A binder for this site on a DUF488 family protein from Lactobacillaceae has to cover a largely helical surface on which nonpolar side chains lie among hydroxyl groups and charges. The chemical problem is to bury the nonpolar parts while compensating any polar group that loses its water.

The target sequence is MVYMVKIERIYGTESKGYRILIDSLWPRGVSKEKAAIDLWAKDIAPSADLRKQFYDHDIDEMAFRAIYLTELSSNPASKDFLQTLRDHEDSVLLYAAKDDHENNAKVLADYLKRQGFDFSKNEPEKEPDKDDQESKI

The starting design, a 68-residue minibinder, is QKKKNKKKKELEKIIEALIEAFEQLIQAIDEGGEGGEDEEEEEEIKKLMSKFMAKLIRKLARLAKRSQ

Co-folded model of the target and the binder:
Amino acid sequence: MVYMVKIERIYGTESKGYRILIDSLWPRGVSKEKAAIDLWAKDIAPSADLRKQFYDHDIDEMAFRAIYLTELSSNPASKDFLQTLRDHEDSVLLYAAKDDHENNAKVLADYLKRQGFDFSKNEPEKEPDKDDQESKI
Amino acid sequence: QKKKNKKKKELEKIIEALIEAFEQLIQAIDEGGEGGEDEEEEEEIKKLMSKFMAKLIRKLARLAKRSQ
């Protein structure tokens, strides 16, 4: 069975559906009314210890991914989270920053694919890069 | 330099295999123990496994980094 999920940045998006914030902290400058968040799933975010190790550069992206996947697999909150996604065919996962939170979102998407969810209808989002890399390079 | 890159790739493959094995073990615990009296013990085992796996992965990643 394939469930469709979207993952988008919370800033500048108005995608409809069941809107789930996946960050551990509430994003700065985002009002609860404007964000229209249906669920704040902070219990599935990377552990504080894991986030600190990655932020401090004690581990690289490969180790971060590996450890976060093991956290998700063994976290009791993951079962509730997966059930929520199965209950809402139009879920939109939201994250704040492009840096660290985008890494979290990538790993969470990988976990969800392993659990039978599909992102195949997620075309590249219309979040333009700051620059388009000067195509005449 | 080629020998160091090969060792790093091998360590990364080991990490991926550990992730896959861990996921399978968790799934087996969840499927084999549903509704049983062992639920509290199973959660403790999963917690211990997760802590051990995180420590192991950190050590393997450090070893791979030192092979650069």

All structures and outcomes here are computed predictions, with no experiment behind them.

The binder's first helix lays Glu12 and Ile15 against target Met62, Ile19 against target Ala66 and Leu69, and Phe22 against target Thr70, Ser73 and Ser74. Its Glu16, Glu23 and Asp30 form salt bridges. On the second helix, Ile57 rests on target Ala63, Ala66 and Ile67. Mutations are always in the binder, and each trial is built on and compared with the reference, the best design so far.

In the first trial, the predicted binding outcome for Phe22→Tyr/Lys46→Glu/Ser50→Val/Ala54→Pro is a large loss. Tyr22 gains a hydrogen bond to target Ser74, but Val50 cannot keep the one serine made. Pro54 leaves target Ile67 and, lacking an amide hydrogen, may distort its helix.

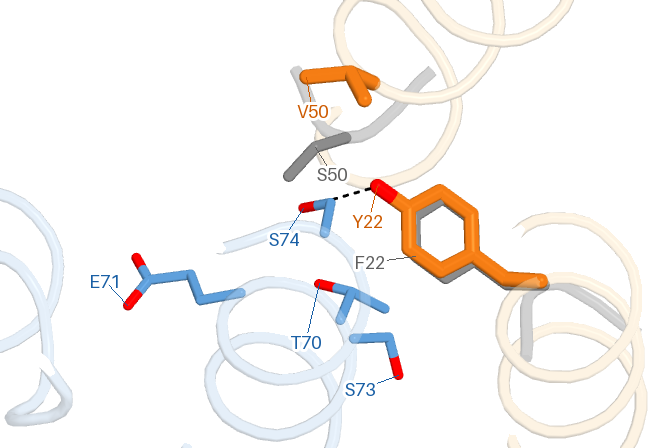
Phe22→Tyr and Ser50→Val beside target Thr70, Glu71, Ser73 and Ser74, with old side chains gray, new ones orange and target residues blue. Dashes in these pictures mark polar contacts in a single prediction; the description keeps to bonds found in a majority of the models.

Glu16→Met/Glu20→Gln renders the binder less potent in the prediction. Glu16 had bridged target Arg65 and Arg114, whereas methionine only grazes target Leu69. Gln20 finds no lasting partner. Removing acids next to these arginines is a plausible cause.

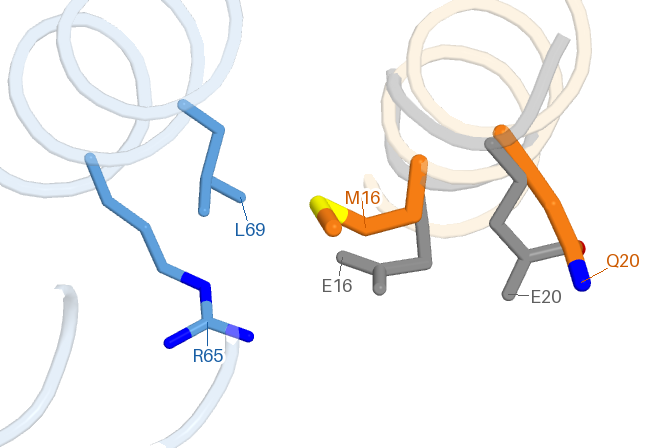
Glu16→Met and Glu20→Gln near target Arg65 and Leu69, with the old binder laid onto the new pose.

In this model, Ile19→Thr/Lys46→Ala appears to leave the binder much worse at binding. Thr19 still meets target Ala66 and Leu69, but brings a hydroxyl into a nonpolar contact. Ala46 removes a positive charge near target Lys79, yet elsewhere the binder's Glu16 loses its bridge to target Arg65.

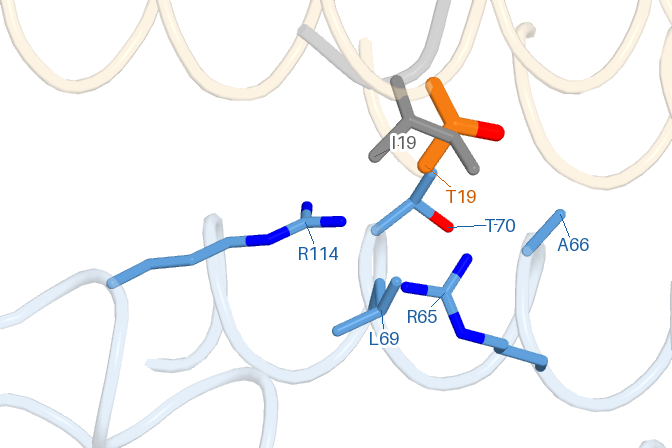
Ile19→Thr among target Arg65, Ala66, Leu69 and Thr70.

For Glu20→His/Phe22→Tyr/Ala54→Gln/Lys65→Arg, the computed outcome is a loss. Tyr22 hydrogen-bonds to target Ser74, and the binder's Arg65 reaches the backbone of target His57 and Asp58. His20 and Gln54 change little. Lost packing by the binder's Ile26 and Met53 may offset the new bonds.

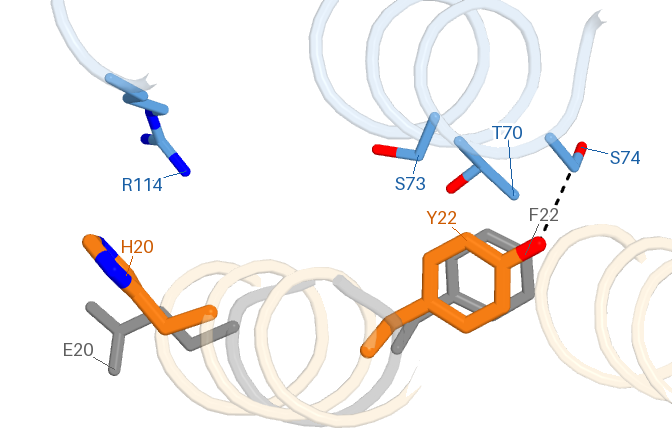
Phe22→Tyr and Glu20→His with target Thr70, Ser73, Ser74 and Arg114.

Glu23→Tyr/Ser50→Asn/Ile57→Trp/Ala61→Ile renders the binder far less potent by prediction. The variant cannot be placed reliably, so its contacts are unknown. Tyrosine cannot reproduce the salt bridge from Glu23 to target Arg114, and tryptophan may be too bulky for the site Ile57 occupied.

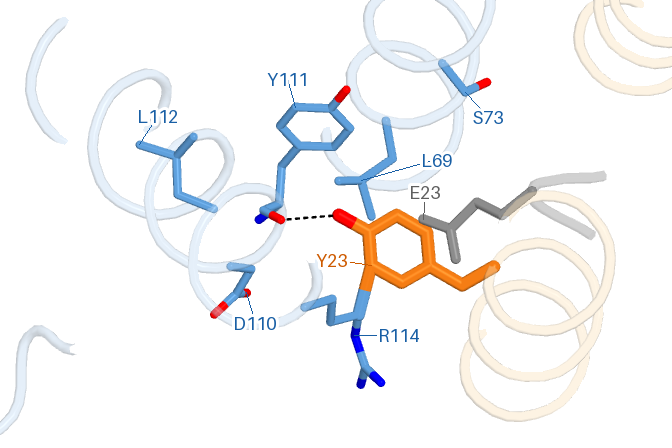
Glu23→Tyr near target Leu69, Ser73 and Arg114.

Glu16→Gln/Ile19→Val/Ile57→Val/Lys65→Tyr appears to leave the modelled binder worse at binding. Both valines keep the isoleucines' partners, and Tyr65 stays free. Gln16 offers target Arg65 only a neutral hydrogen bond and misses target Arg114, which again suggests that charge matters here.

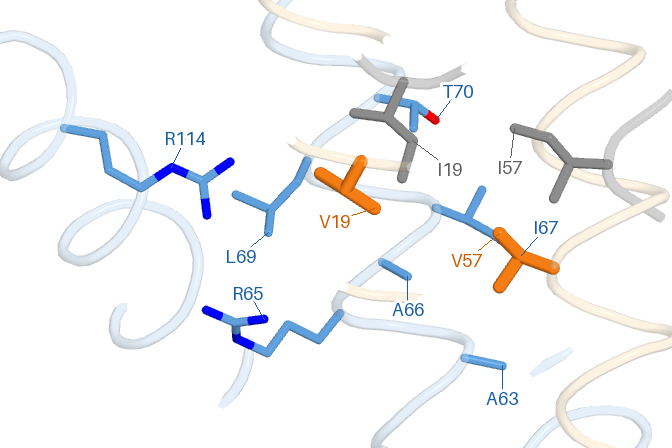
Ile19→Val and Ile57→Val against target Ala63, Ala66, Ile67 and Leu69.

The predicted outcome for Glu16→Ile/Glu20→Asn/Ser50→Lys/Ile57→Val is a large loss. No dependable binding arrangement emerges. The mutations remove two acids facing the target's arginines and replace the serine that bonded to target Ser74, but their effects cannot be separated.

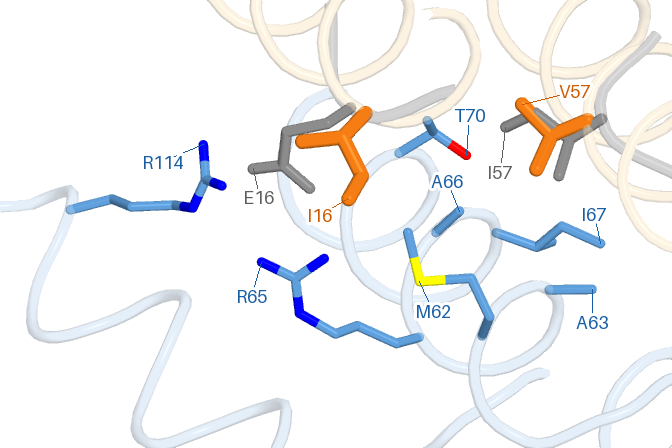
Ile57→Val and Glu16→Ile near target Arg65, Ala66, Ile67 and Arg114, with the variant laid onto the earlier pose.

Ile19→Lys/Glu43→Ile/Met53→Arg/Arg58→Lys is predicted to render the binder much less potent. Its position on the target is again uncertain. Charges replace the side chains that covered target Ala66, Leu69 and Thr70, and burying them would probably be costly.

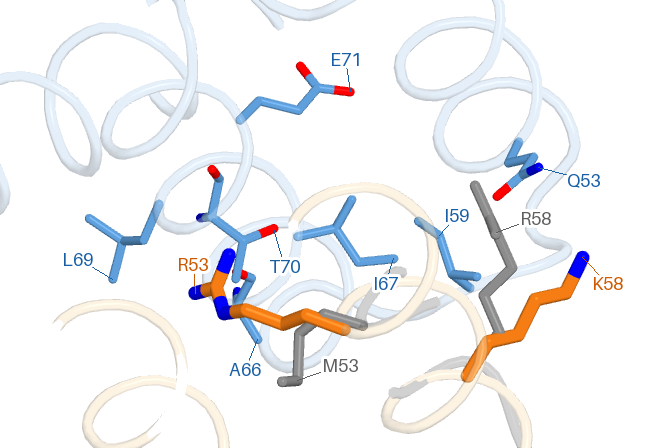
Arg58→Lys and Met53→Arg near target Gln53, Ile59 and Thr70, with the variant laid onto the earlier pose.

In this model, Ile19→Val/Ile26→Val leaves the binder about as good at binding as the reference. Val19 still covers target Ala66 and Leu69, while Val26 withdraws from target Ser74 and just brushes Ser73. Both positions seem able to spare a carbon, but the starting design remains the reference.

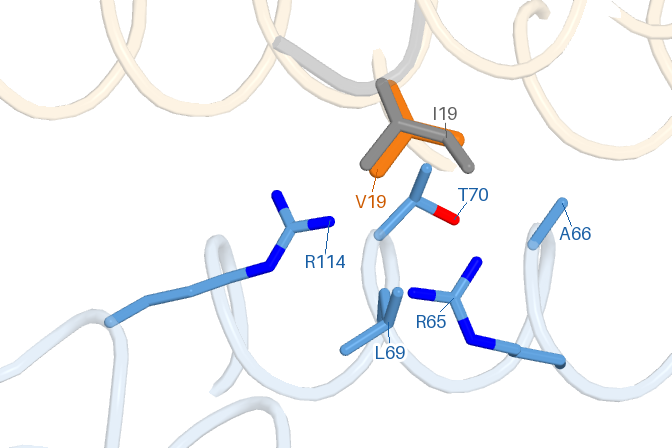
Ile19→Val among target Ala66, Leu69 and Thr70.

For Glu16→Asp/Phe22→Tyr, the computed outcome is a loss. The shorter Asp16 keeps the bridge to target Arg65 but not to Arg114, so reach may matter as well as charge. Tyr22 bonds to target Ser74 while the binder's Ser50 ceases to, merely exchanging one partner for another.

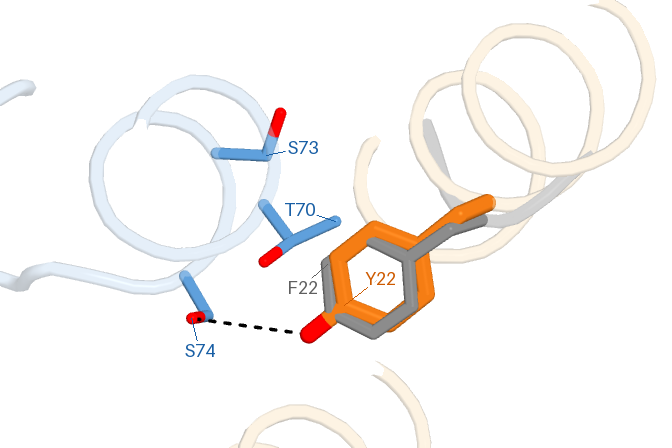
Phe22→Tyr beside target Thr70, Ser73 and Ser74.

Ile19→Val/Glu43→Asn renders the binder more potent in the prediction. Val19 preserves the existing contacts, and Asn43 settles against target Pro76, which glutamate hardly reached. Since Val19 brought no gain alongside Val26, Asn43 is the likelier contributor, though it is never tested alone. Both mutations pass into the new reference.

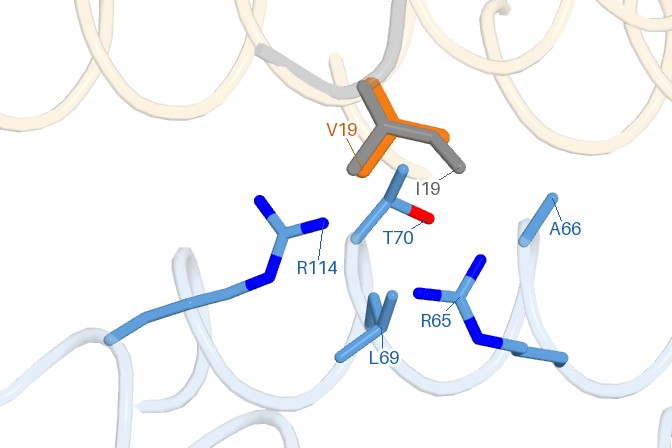
Ile19→Val with target Arg65, Ala66, Leu69 and Arg114.

Glu12→His/Phe22→Leu appears to leave the modelled binder far worse at binding. His12 lies on target Met62 as glutamate did. Leu22 keeps target Thr70 but loses Ser74, suggesting that a flat ring spans this surface better than a branched chain.

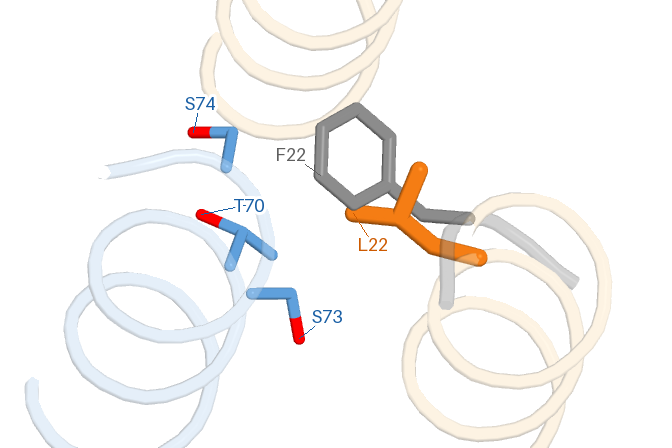
Phe22→Leu beside target Thr70, Ser73 and Ser74.

The predicted outcome for Glu20→Tyr/Lys46→Thr is a loss. Tyr20 finds no stable contact, and Thr46 only skims target Ser74. The like-charge pairing with target Lys79 disappears, but so do the bridge from the binder's Glu16 to target Arg114 and the contact of its Asn43 with target Pro76.

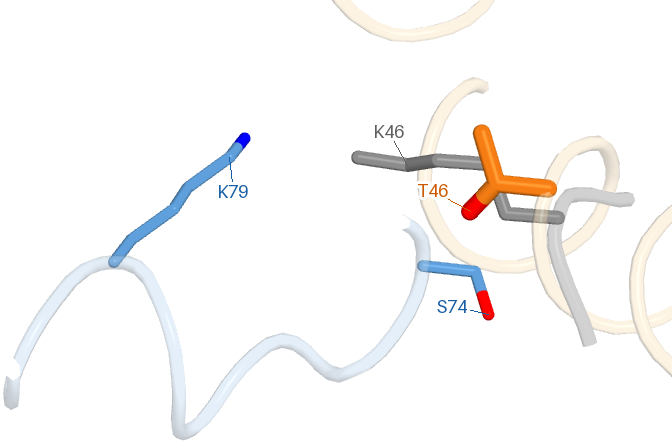
Lys46→Thr near target Ser74 and Lys79.

Glu16→Lys/Lys46→Phe/Ala54→Leu/Arg58→Gln renders the binder far less potent by prediction. Phe46, Leu54 and Gln58 all find target surface to rest on, but the binder's Ser50 loses its hydrogen bond. Lys16 abandons the salt bridges, and this charge reversal beside the target's arginines probably contributes.

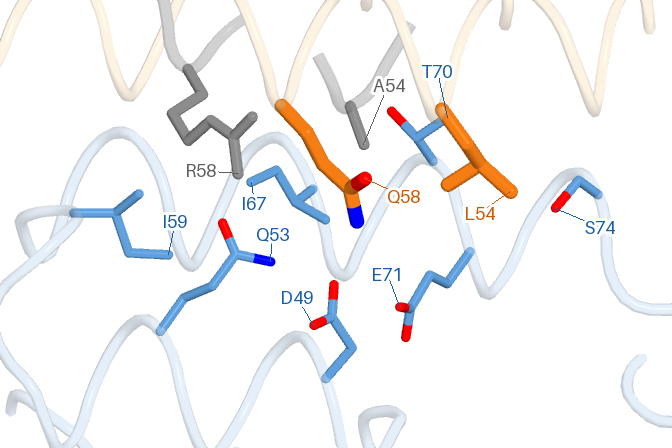
Arg58→Gln and Ala54→Leu near target Ile59, Ile67, Thr70 and Glu71.

In this model, Glu12→Asn/Ile15→Asp/Phe22→Tyr/Arg58→Glu appears to leave the binder much worse at binding. No trustworthy complex results. Asp15 would put a charge where isoleucine covered target Met62, and Glu58 might be repelled by the target's acidic loop around Asp58 and Asp60.

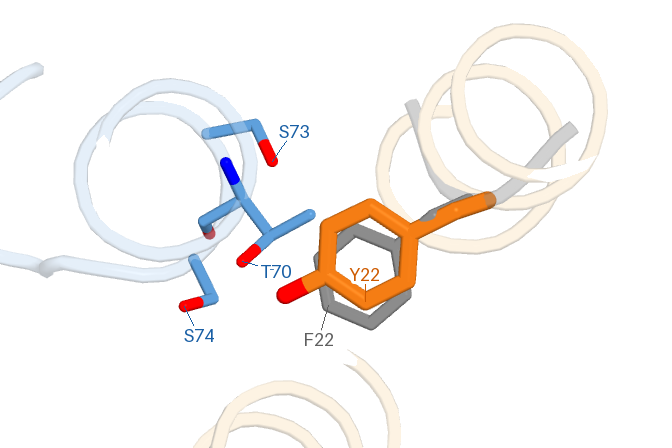
Phe22→Tyr near target Thr70, Ser73 and Ser74, with the variant laid onto the earlier pose.

For Glu20→Asp/Phe22→His/Ser50→Gln/Lys65→Arg, the computed outcome is a gain. Asp20 forms a salt bridge with target Arg114, which glutamate only grazed. His22 keeps a ring on target Thr70 while hydrogen-bonding to Ser73 and Ser74. Gln50 trades serine's bond to target Ser74 for one to Thr70 and lies along Thr70, Glu71 and Ser74. The binder's Arg65 bonds to the backbone of target Asp58. Better pairing of polar groups is a reasonable explanation, although no single mutation can be credited. All four enter the reference.

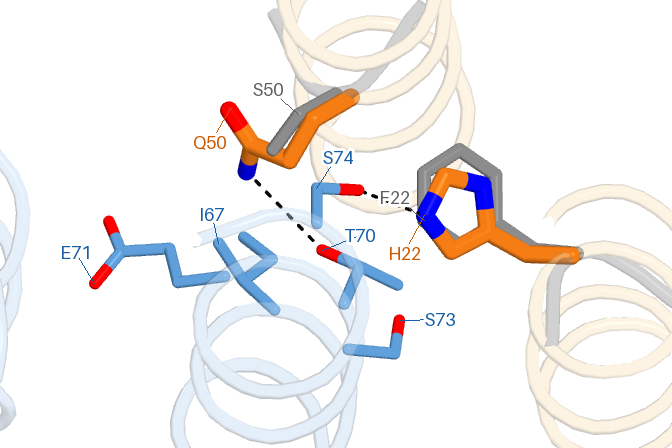
Ser50→Gln and Phe22→His against target Thr70, Glu71, Ser73 and Ser74.

Glu12→Gly/Ile15→Leu renders the binder neither more nor less potent in the prediction. Gly12 largely releases target Met62, but Leu15 covers it along with target Ala66, and the binder's Lys8 and Leu11 close in, perhaps compensating. The reference is unchanged.

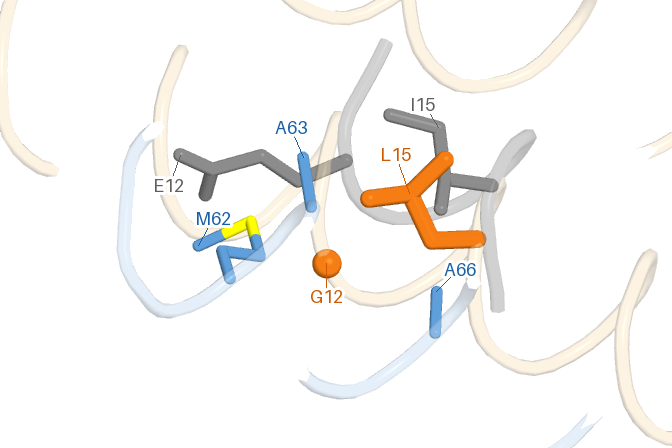
Ile15→Leu and Glu12→Gly beside target Met62, Ala63 and Ala66.

Ile26→Ala/Arg58→Ile appears to leave the modelled binder no better or worse at binding. Ala26 retains contact with target Ser73. Ile58 gives up arginine's hydrogen bond to target Gln53 and lies against target Ile59 and Ile67, seemingly an even exchange. Neither mutation is kept.

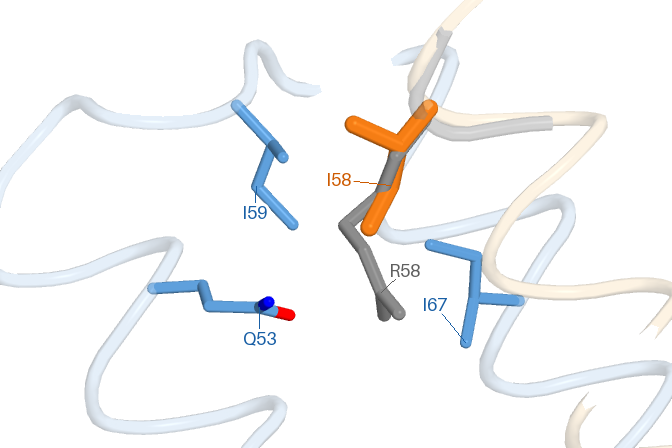
Arg58→Ile among target Gln53, Ile59 and Ile67.

The predicted outcome for Lys46→Gly/Arg65→Tyr is a large loss. Tyr65 spreads over the target's loop and bonds to the His57 backbone, but Gly46 leaves target Ser74. The binder's His22 and Gln50 also lose their bonds to target Ser73 and Thr70, respectively. Glycine may loosen the helix that supports this network.

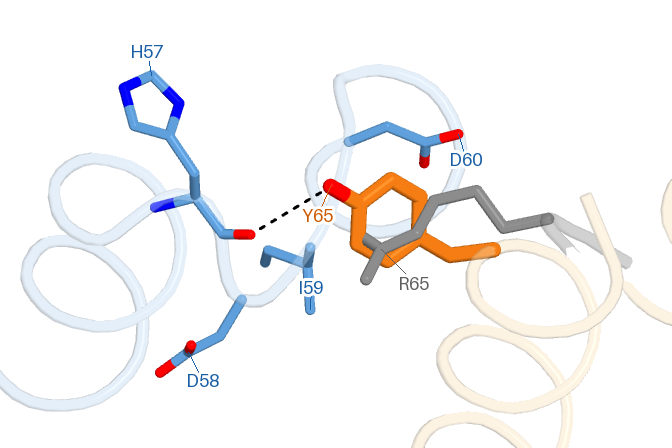
Arg65→Tyr beside target His57, Asp58, Ile59 and Asp60.

The best design overall, predicted to bind better than the start through a confidently modelled interface, carries Ile19→Val/Glu20→Asp/Phe22→His/Glu43→Asn/Ser50→Gln/Lys65→Arg.

Its sequence is QKKKNKKKKELEKIIEALVDAHEQLIQAIDEGGEGGEDEEEENEIKKLMQKFMAKLIRKLARLARRSQ

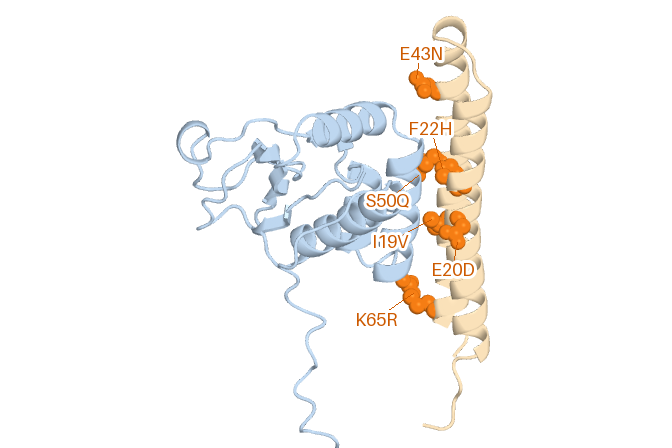
The final complex, with the target pale blue, the binder pale orange and side chains that differ from the start as orange spheres.

The predictions favor a compact nonpolar center, with binder positions 15, 19 and 57 covering target Met62, Ala66, Ile67 and Leu69. Isoleucine or leucine suits 15, valine or isoleucine suits 19, and 57 is best left as isoleucine. Beside this center they favor acids: Glu16 for target Arg65 and Arg114, Asp20 and Glu23 for target Arg114, and Asp30 for target Lys79. For target Thr70, Ser73 and Ser74, they favor side chains that both pack and hydrogen-bond, as His22 and Gln50 do. Asn43 and the binder's Arg65 hold the edges, while positions 12, 26 and 58 tolerate some change.

The same predictions argue against polar or charged groups in the center, tyrosine or leucine at 22, and proline or glycine in the contacting stretch of the second helix. Every variant replacing Glu16 or Lys46 fares worse, even though Lys46 sits near a like charge. Because mutations always come in groups, these preferences are inferred from combinations, and an added contact appears useful only if the surrounding interface survives it.